Scientist: The target is a ribosomal protein S18 acetylase RimI-like enzyme, or possibly one domain of it: MKIRPYQASDWARICAIHDAARMEELQAAALPHAFLPLQVAAQREGLFDYRVQVAERDGYLAGFVADDGQELAWLYVDPASRRRGVGKALVAAVQTANPGGLSLELLEGNAAALAFYLTCGFVETGIQGGRMPGNESFAVRVHVLHWAGNTC

The starting design is a 65-residue minibinder: MKEYGERINGKRWPEMTPEEQREVDRRVAALANALLEEYPDPDSIEVRLLKMALRFLDEEEAAAQ

This is the structural model for those sequences.
């Protein structure tokens, strides 16, 4: 499995990945009506203001991640590729590039994502209220997580 | 016209006026319509995703009235 920079030809594939995985995430958080297709969300939330990387296996895109050197802002894995180490490989690539640490937020109610990030070495530092980015009529609560980096 | 993903005057979405936000969504719709001409298979995942985005934008505009 290869983690590589996003290319414009990946667009349709990452839309499909995001839209499937995001719907499941929102259903787990009891916010199914807050869904934005990636074609809308990427523009509103500025996906390409971040460094975007994709996970590729045998020409098949299985996930993508986005960071800005301080925040891990986007992570989506194709539901069909779950539990095959895709998410961990994507997070590890961002951690390797950012040994000084990272922060992230995830929707309250998404217990699977919370457990996953704990296995990646993140710790919860709090819960915050706010508004859904790009869809601010929806109030949300998020777990705030921090990874201290590689200080050893 | 500006390309997909390009910011309007360097602004992030929350910094935009309602009119600037509508312009962002209008450009998304215009790009989606242009891309539909490139995919001849109406049952392809690409076409379904483009149509879903267009439906979302139509429904949001109607709800804003």
């Amino acid at each position: 499995m290869k983690i590589r920079p996003y290319q414009a030809s990946d667009w349709a594939r990452i839309c499909a990945i995001h839209d499937a995985a995001r719907m499941e995430e929102l259903q787990a958080a009891a916010l199914p009506h807050a869904f934005l297709p990636l074609q809308v969300a990427a523009q509103r939330e500025g996906l390409f203001d971040y460094r975007v990387q994709v996970a590729e296996r045998d020409g098949y895109l299985a996930g993508f991640v986005a960071d800005d050197g301080q925040e891990l802002a986007w992570l989506y894995v194709d539901p069909a590729s779950r539990r095959r180490g895709v998410g961990k490989a994507l997070v590890a690539a961002v951690q390797t590039a950012n040994p000084g640490g990272l922060s992230l937020e995830l929707l309250e109610g998404n217990a699977a994502a919370l457990a996953f990030y704990l296995t990646c070495g993140f710790v919860e530092t709090g819960i915050q209220g706010g508004r859904m980015p790009g869809n601010e009529s929806f109030a949300v609560r998020v777990h705030v997580l921090h990874w201290a980096g590689n200080t050893c | 016209m500006k390309e997909y993903g390009e910011r309007i005057n360097g602004k992030r979405w929350p910094e935009m006026t309602p009119e600037e936000q509508r312009e962002v969504d209008r450009r998304v719709a215009a790009l989606a319509n242009a891309l539909l001409e490139e995919y001849p298979d109406p049952d392809s995942i690409e076409v379904r995703l483009l149509k879903m985005a267009l439906r979302f934008l139509d429904e949001e505009e109607a709800a804003a009235q």

Where do they meet?

Colleague: The binder's opening loop reaches the target's Trp11, Gln43 and Asp49. Its first helix lies against the target's Gln43 and Arg44, and its second covers target residues from Ala12 to Asp19 and from Phe35 to Val40. All structures and binding changes here are computed predictions, unconfirmed by measurement.

Scientist: The binder's Leu50, in the second helix, only grazes the target's Gln39. Is L50F likely to strengthen binding?

Colleague: No, it probably weakens it greatly. The candidate has no reliable docked position, so there are no contacts to explain the loss.

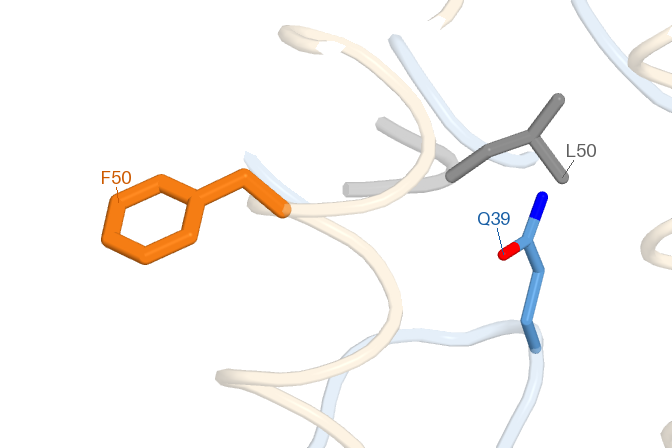
L50F is laid onto the parent's pose near target Gln39, with the old side chain gray, the new one orange and the target blue. The close-ups each come from a single predicted structure, whose polar contacts are dashed; the description keeps to bonds found in a majority of the models.

Scientist: Arg12, in the binder's loop, forms a salt bridge with the target's Asp49. Would R12M make the binder better?

Colleague: Probably not; it looks unchanged. Met12 makes no lasting contact, and other binder contacts around the target's Gln39 and Gln43 are reshuffled. The binder's Arg7 also pairs with that aspartate, which may make this bridge dispensable. The parent stays.

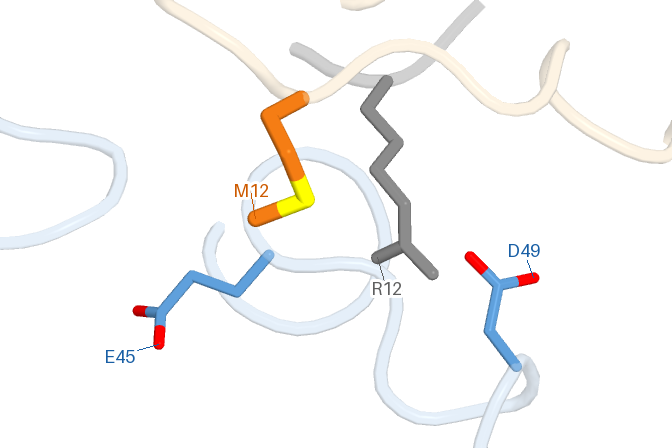
R12M is shown with target Glu45 and Asp49.

Scientist: Ala53, in the binder's second helix, rests against the target's Gln39. If A53L were made, would you expect a stronger or weaker binder?

Colleague: Weaker, by prediction. The candidate cannot be placed with confidence. My inference is that the helix sits close to the target here, leaving room for a methyl group but not for leucine.

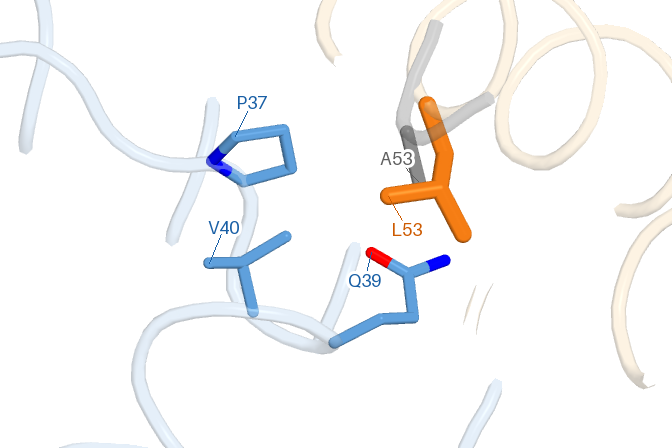
A53L is shown with target Pro37, Gln39 and Val40.

Scientist: Phe56, further along that helix, covers the target's Leu36, Pro37 and Val40. Does F56I gain or lose affinity compared with the parent?

Colleague: Neither; predicted affinity is conserved. Ile56 keeps only the contact with the target's Pro37, so a smaller hydrophobic side chain seems sufficient on this nonpolar patch. The edit is not kept.

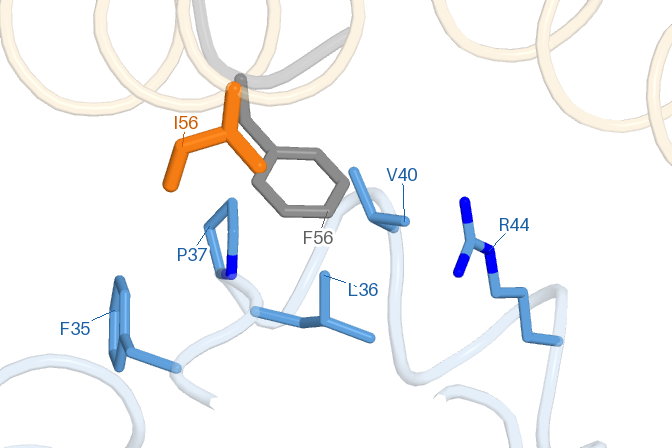
F56I is shown with target Phe35, Leu36, Pro37, Val40 and Arg44.

Scientist: Back to the binder's Leu50, at the edge of the target's Gln39. Is L50D likely to strengthen binding?

Colleague: No, it probably weakens it severely, and no dependable complex emerges. Aspartate is costly to shield from water and is a poor helix former, either of which could unsettle this region.

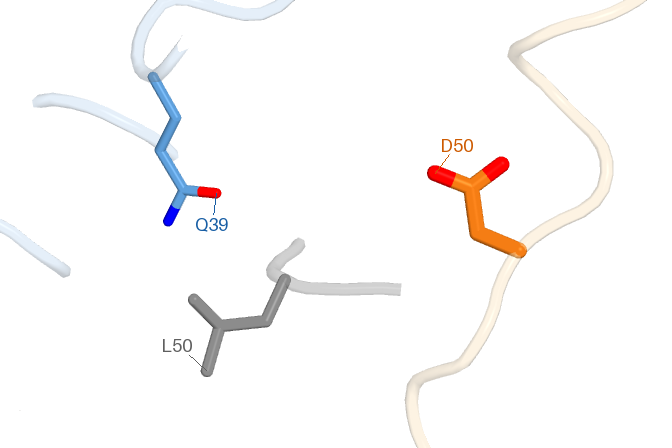
L50D is laid onto the parent's pose near target Gln39.

Scientist: Leu57, in the binder's second helix, leans on the target's Val40. Would L57H make the binder better?

Colleague: Probably not; it looks worse. The binding arrangement becomes uncertain. A polar imidazole ring is plausibly a poorer partner than leucine for valine's methyl groups.

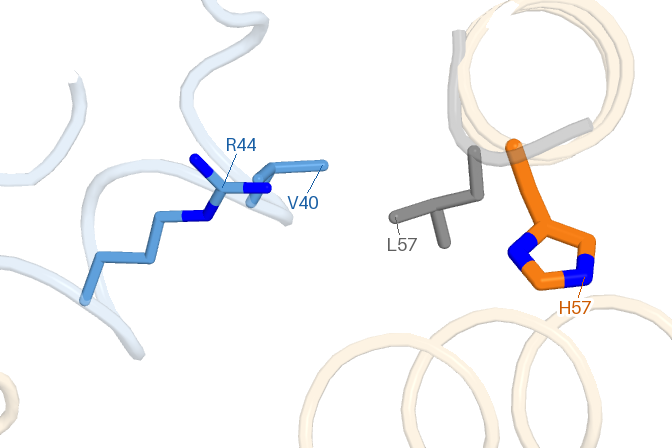
L57H is shown with target Val40 and Arg44.

Scientist: Val28, in the binder's first helix, touches the target's Gln43. With V28T, would you expect a stronger or weaker binder?

Colleague: Stronger, according to the prediction. Thr28 keeps that contact and also meets the target's Gln39 and Val40. Threonine has nearly valine's shape, with a hydroxyl replacing one methyl, which may suit a surface mixing glutamine amides with hydrocarbon, though no new hydrogen bond appears. This candidate becomes the parent.

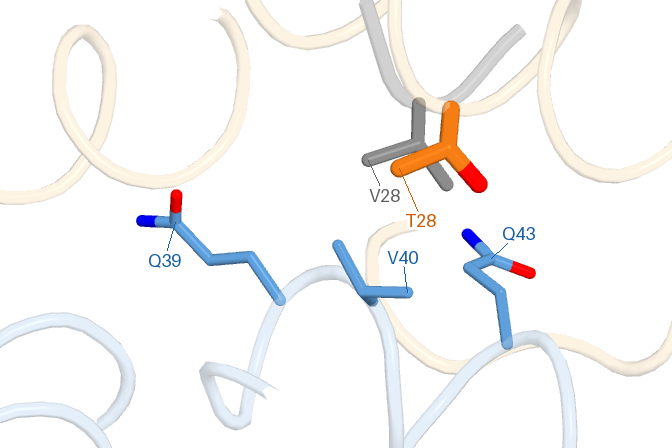
V28T is shown with target Gln39, Val40 and Gln43.

Scientist: Arg7, in the binder's loop, is salt-bridged to the target's Asp49. Does R7D gain or lose affinity against the new parent?

Colleague: Neither; computed affinity is about the same. Asp7 has no persistent partner, and the binder's Tyr4 loses touch with the target's Gln39. One might expect a penalty for reversing the charge, and the contacts don't explain its absence. The parent keeps arginine.

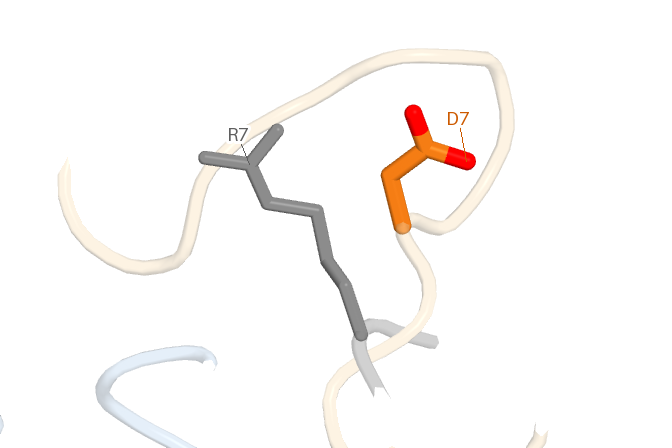
R7D is shown with the parent laid onto the new pose and no target residue near enough to draw.

Scientist: Take the binder's Phe56 again, over the target's Leu36, Pro37 and Val40. Is F56W likely to strengthen binding?

Colleague: No, probably neutral. Trp56 retains those contacts, reaches the target's Arg44 and hydrogen-bonds to the backbone of target Phe35. Since isoleucine also fares comparably, the patch seems to accept hydrophobic cover without rewarding extra size. Phenylalanine stays.

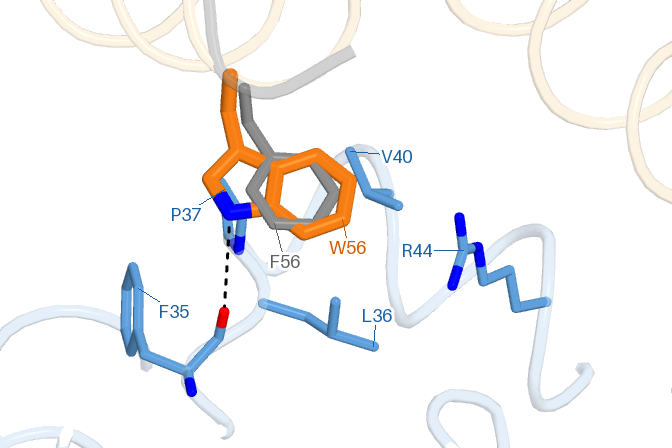
F56W is shown with target Phe35, Leu36, Pro37, Val40 and Arg44.

Scientist: Gln21, in the binder's first helix, has no consistent contact with the target. Would Q21R make the binder better?

Colleague: Probably, yes. Arg21 forms a salt bridge with the target's Glu136, while the binder's Tyr4 slips off target Gln39. The longer, positive side chain likely reaches an acidic loop residue that glutamine leaves unused. Q21R joins V28T in the parent.

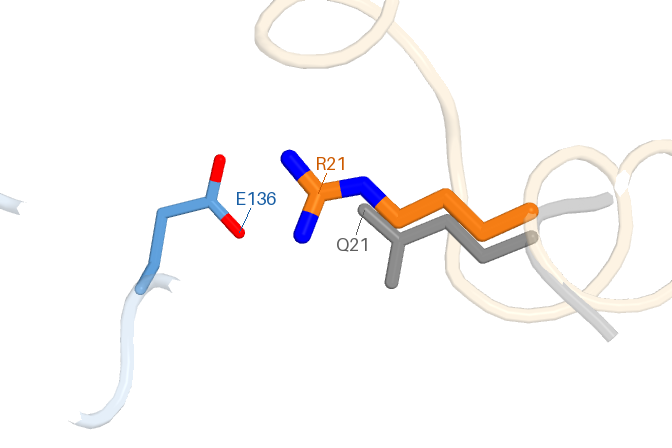
Q21R is shown with target Glu136.

Scientist: The binder's Met1 just brushes the target's Ala8. If M1R were made, would you expect stronger or weaker binding?

Colleague: Much weaker, as modelled. Arg1 makes only glancing contact with the target's Tyr6 and Phe48, and the binder's Tyr4 loses a hydrogen bond it has in the parent with target Trp11. The opening loop may shift, but these small changes don't account for so large a loss.

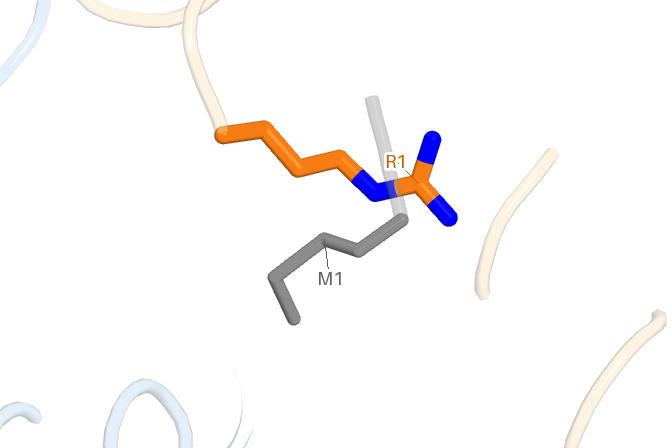
M1R is shown with the parent laid onto the new pose and no target residue near enough to draw.

Scientist: Return to the binder's Leu57, against the target's Val40. Does L57F gain or lose affinity?

Colleague: It is predicted to lose a great deal. Phe57 still touches that valine, but the binder's Thr28 no longer does. Binder Leu49 shifts from target Ala16 to Ala12, binder Phe56 meets target Arg44, and binder Tyr4 loses its hydrogen bond to target Trp11. The bulkier ring may push the helices out of their preferred seating.

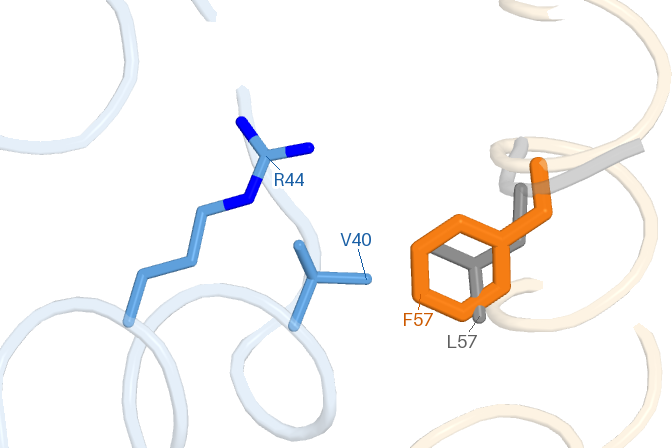
L57F is shown with target Val40 and Arg44.

Scientist: In this parent, the binder's Leu50 sits against the target's Gln39. Is L50Y likely to strengthen binding?

Colleague: No, probably neutral, so leucine stays. Tyr50 holds the same contact, while binder Thr28 loses target Gln43. Ring size alone therefore can't explain the L50F result. Tyrosine's hydroxyl might help, but the parents also differ, so the comparison is not clean.

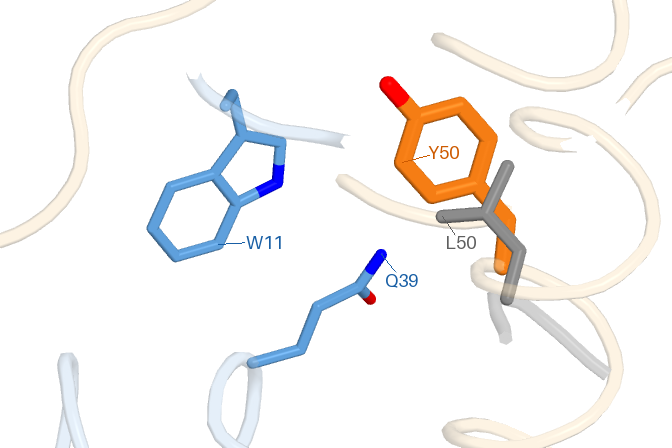
L50Y is shown with target Trp11 and Gln39.

Scientist: The binder's Arg7 still pairs with the target's Asp49. Would R7A make the binder better?

Colleague: Probably not; it looks worse. Ala7 hardly reaches the aspartate, and binder Tyr4 trades its hydrogen bond to target Trp11 for contact with target Gln39. It is tempting to blame the missing salt bridge, but R7D removes it from an earlier parent at no apparent cost. The contacts leave that difference unexplained.

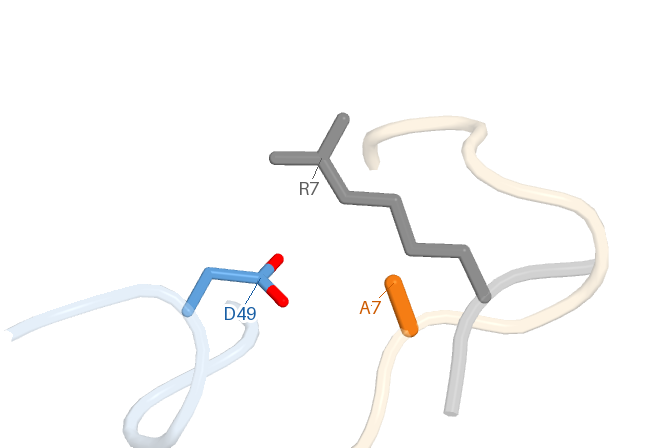
R7A is shown with target Asp49.

Scientist: Suppose L50D is made in the present parent, where the binder's leucine rests on the target's Gln39. Would you expect a stronger or weaker binder?

Colleague: Far weaker is again the prediction, with no trustworthy placement on the target. The same result in both backgrounds suggests that a short, charged side chain suits this position poorly.

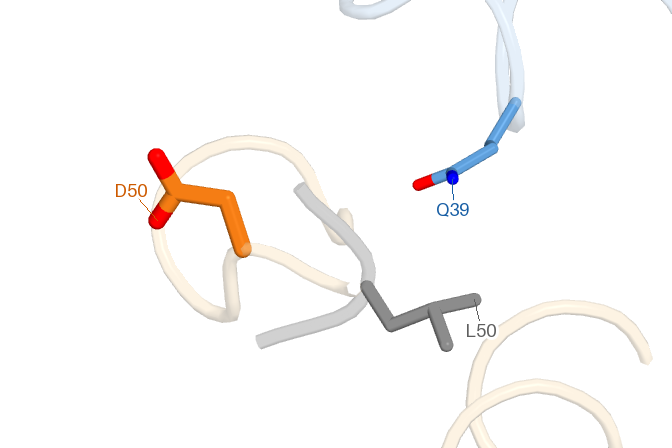
L50D is laid onto the present parent's pose near target Gln39.

Scientist: Asp25, in the binder's first helix, makes a salt bridge with the target's Arg44. Does D25S gain or lose affinity?

Colleague: It loses heavily in predicted affinity, and the complex is no longer well defined. The binder's Asp25, Glu60 and Trp13 all gather at that arginine. Serine is shorter and uncharged, so it probably removes a key attraction holding the first helix in place.

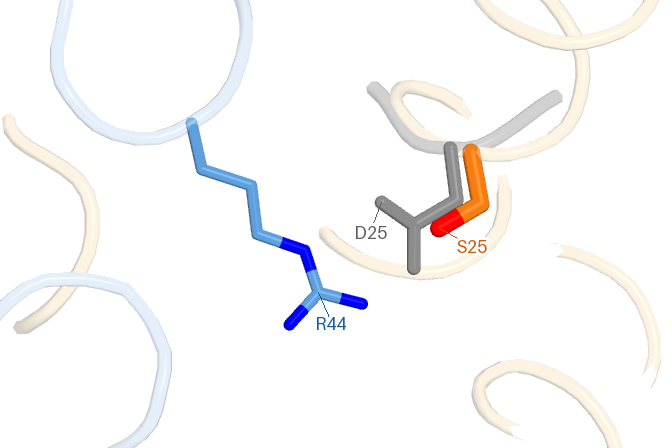
D25S is laid onto the parent's pose near target Arg44.

Scientist: Leu35, later in the binder's first helix, only skims the target's Trp11. Is L35E likely to strengthen binding?

Colleague: Yes, likely, and by a lot. Glu35 hydrogen-bonds to the tryptophan. Binder Tyr4 gives up its own bond to that residue and settles against target Gln39, while binder Glu46 leaves target Ala12. A carboxylate can accept a hydrogen bond from the indole NH, which leucine cannot, and that may explain the gain. L35E is carried into the parent.

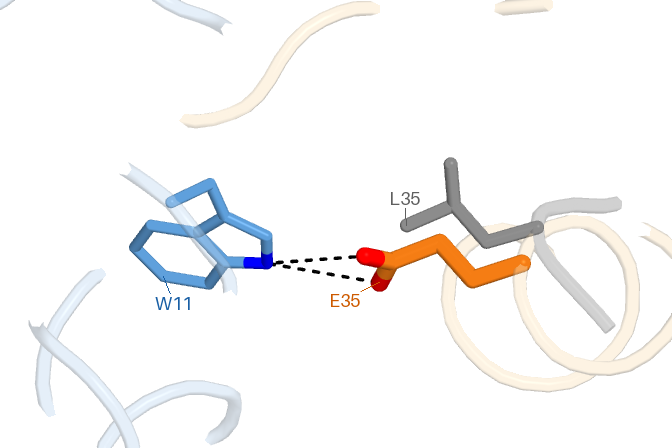
L35E is shown with target Trp11.

Scientist: The binder's Leu57 remains in contact with the target's Val40. Would L57G make the binder better?

Colleague: Probably not; it looks much worse. Gly57 has no stable contact with the target. Glycine removes the hydrophobic side chain and may also loosen the helix. Taken with histidine and phenylalanine, this suggests that both leucine's shape and its nonpolar character matter.

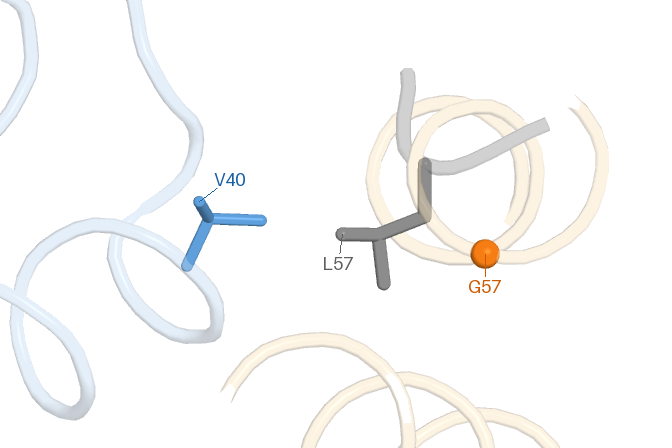
L57G is shown with target Val40.

Scientist: Which design comes out best overall?

Colleague: The one carrying Q21R, V28T and L35E, which has a confidently modelled interface and is predicted to bind far better than the start: MKEYGERINGKRWPEMTPEERREVDRRTAALANAELEEYPDPDSIEVRLLKMALRFLDEEEAAAQ

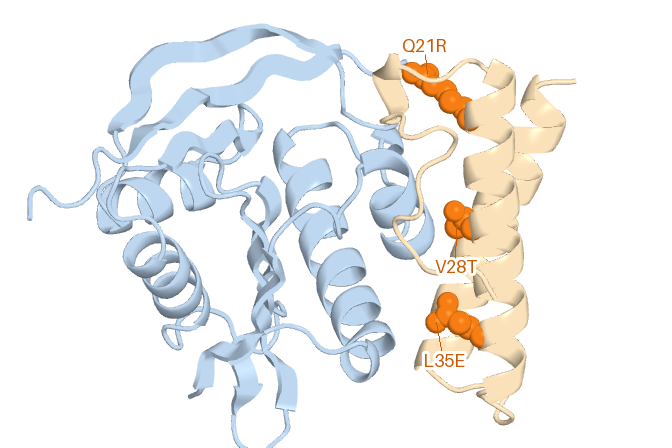
The whole final complex is shown with the target pale blue, the binder pale orange and the side chains from Q21R, V28T and L35E as orange spheres.

Scientist: So what does this target want from a binder?

Colleague: On the binder's first helix, the predictions favor well-placed polar groups: Asp25 for the target's Arg44, Glu35 for its Trp11, and a compact Thr28 among its Gln39, Val40 and Gln43. They also favor binder Arg21, although its bridge to target Glu136 is not evident in the final complex, where binder Trp13 hydrogen-bonds to that glutamate.

On the binder's second helix, they favor a close nonpolar fit: a small Ala53 by the target's Pro37 and Gln39, Leu57 on its Val40, and a hydrophobic residue at position 56, where size matters little. Binder position 50 accepts leucine or tyrosine. The binder's Tyr4, Leu49, Met52 and Glu60 also line the interface, but no edit tests them. Its loop arginines pair with target Asp49, and Arg12 looks replaceable while the evidence on Arg7 is mixed.

The predictions argue against aspartate or phenylalanine at binder position 50, leucine's bulk at 53, histidine, phenylalanine or glycine at 57, arginine at 1, alanine at 7, and giving up the acid at 25.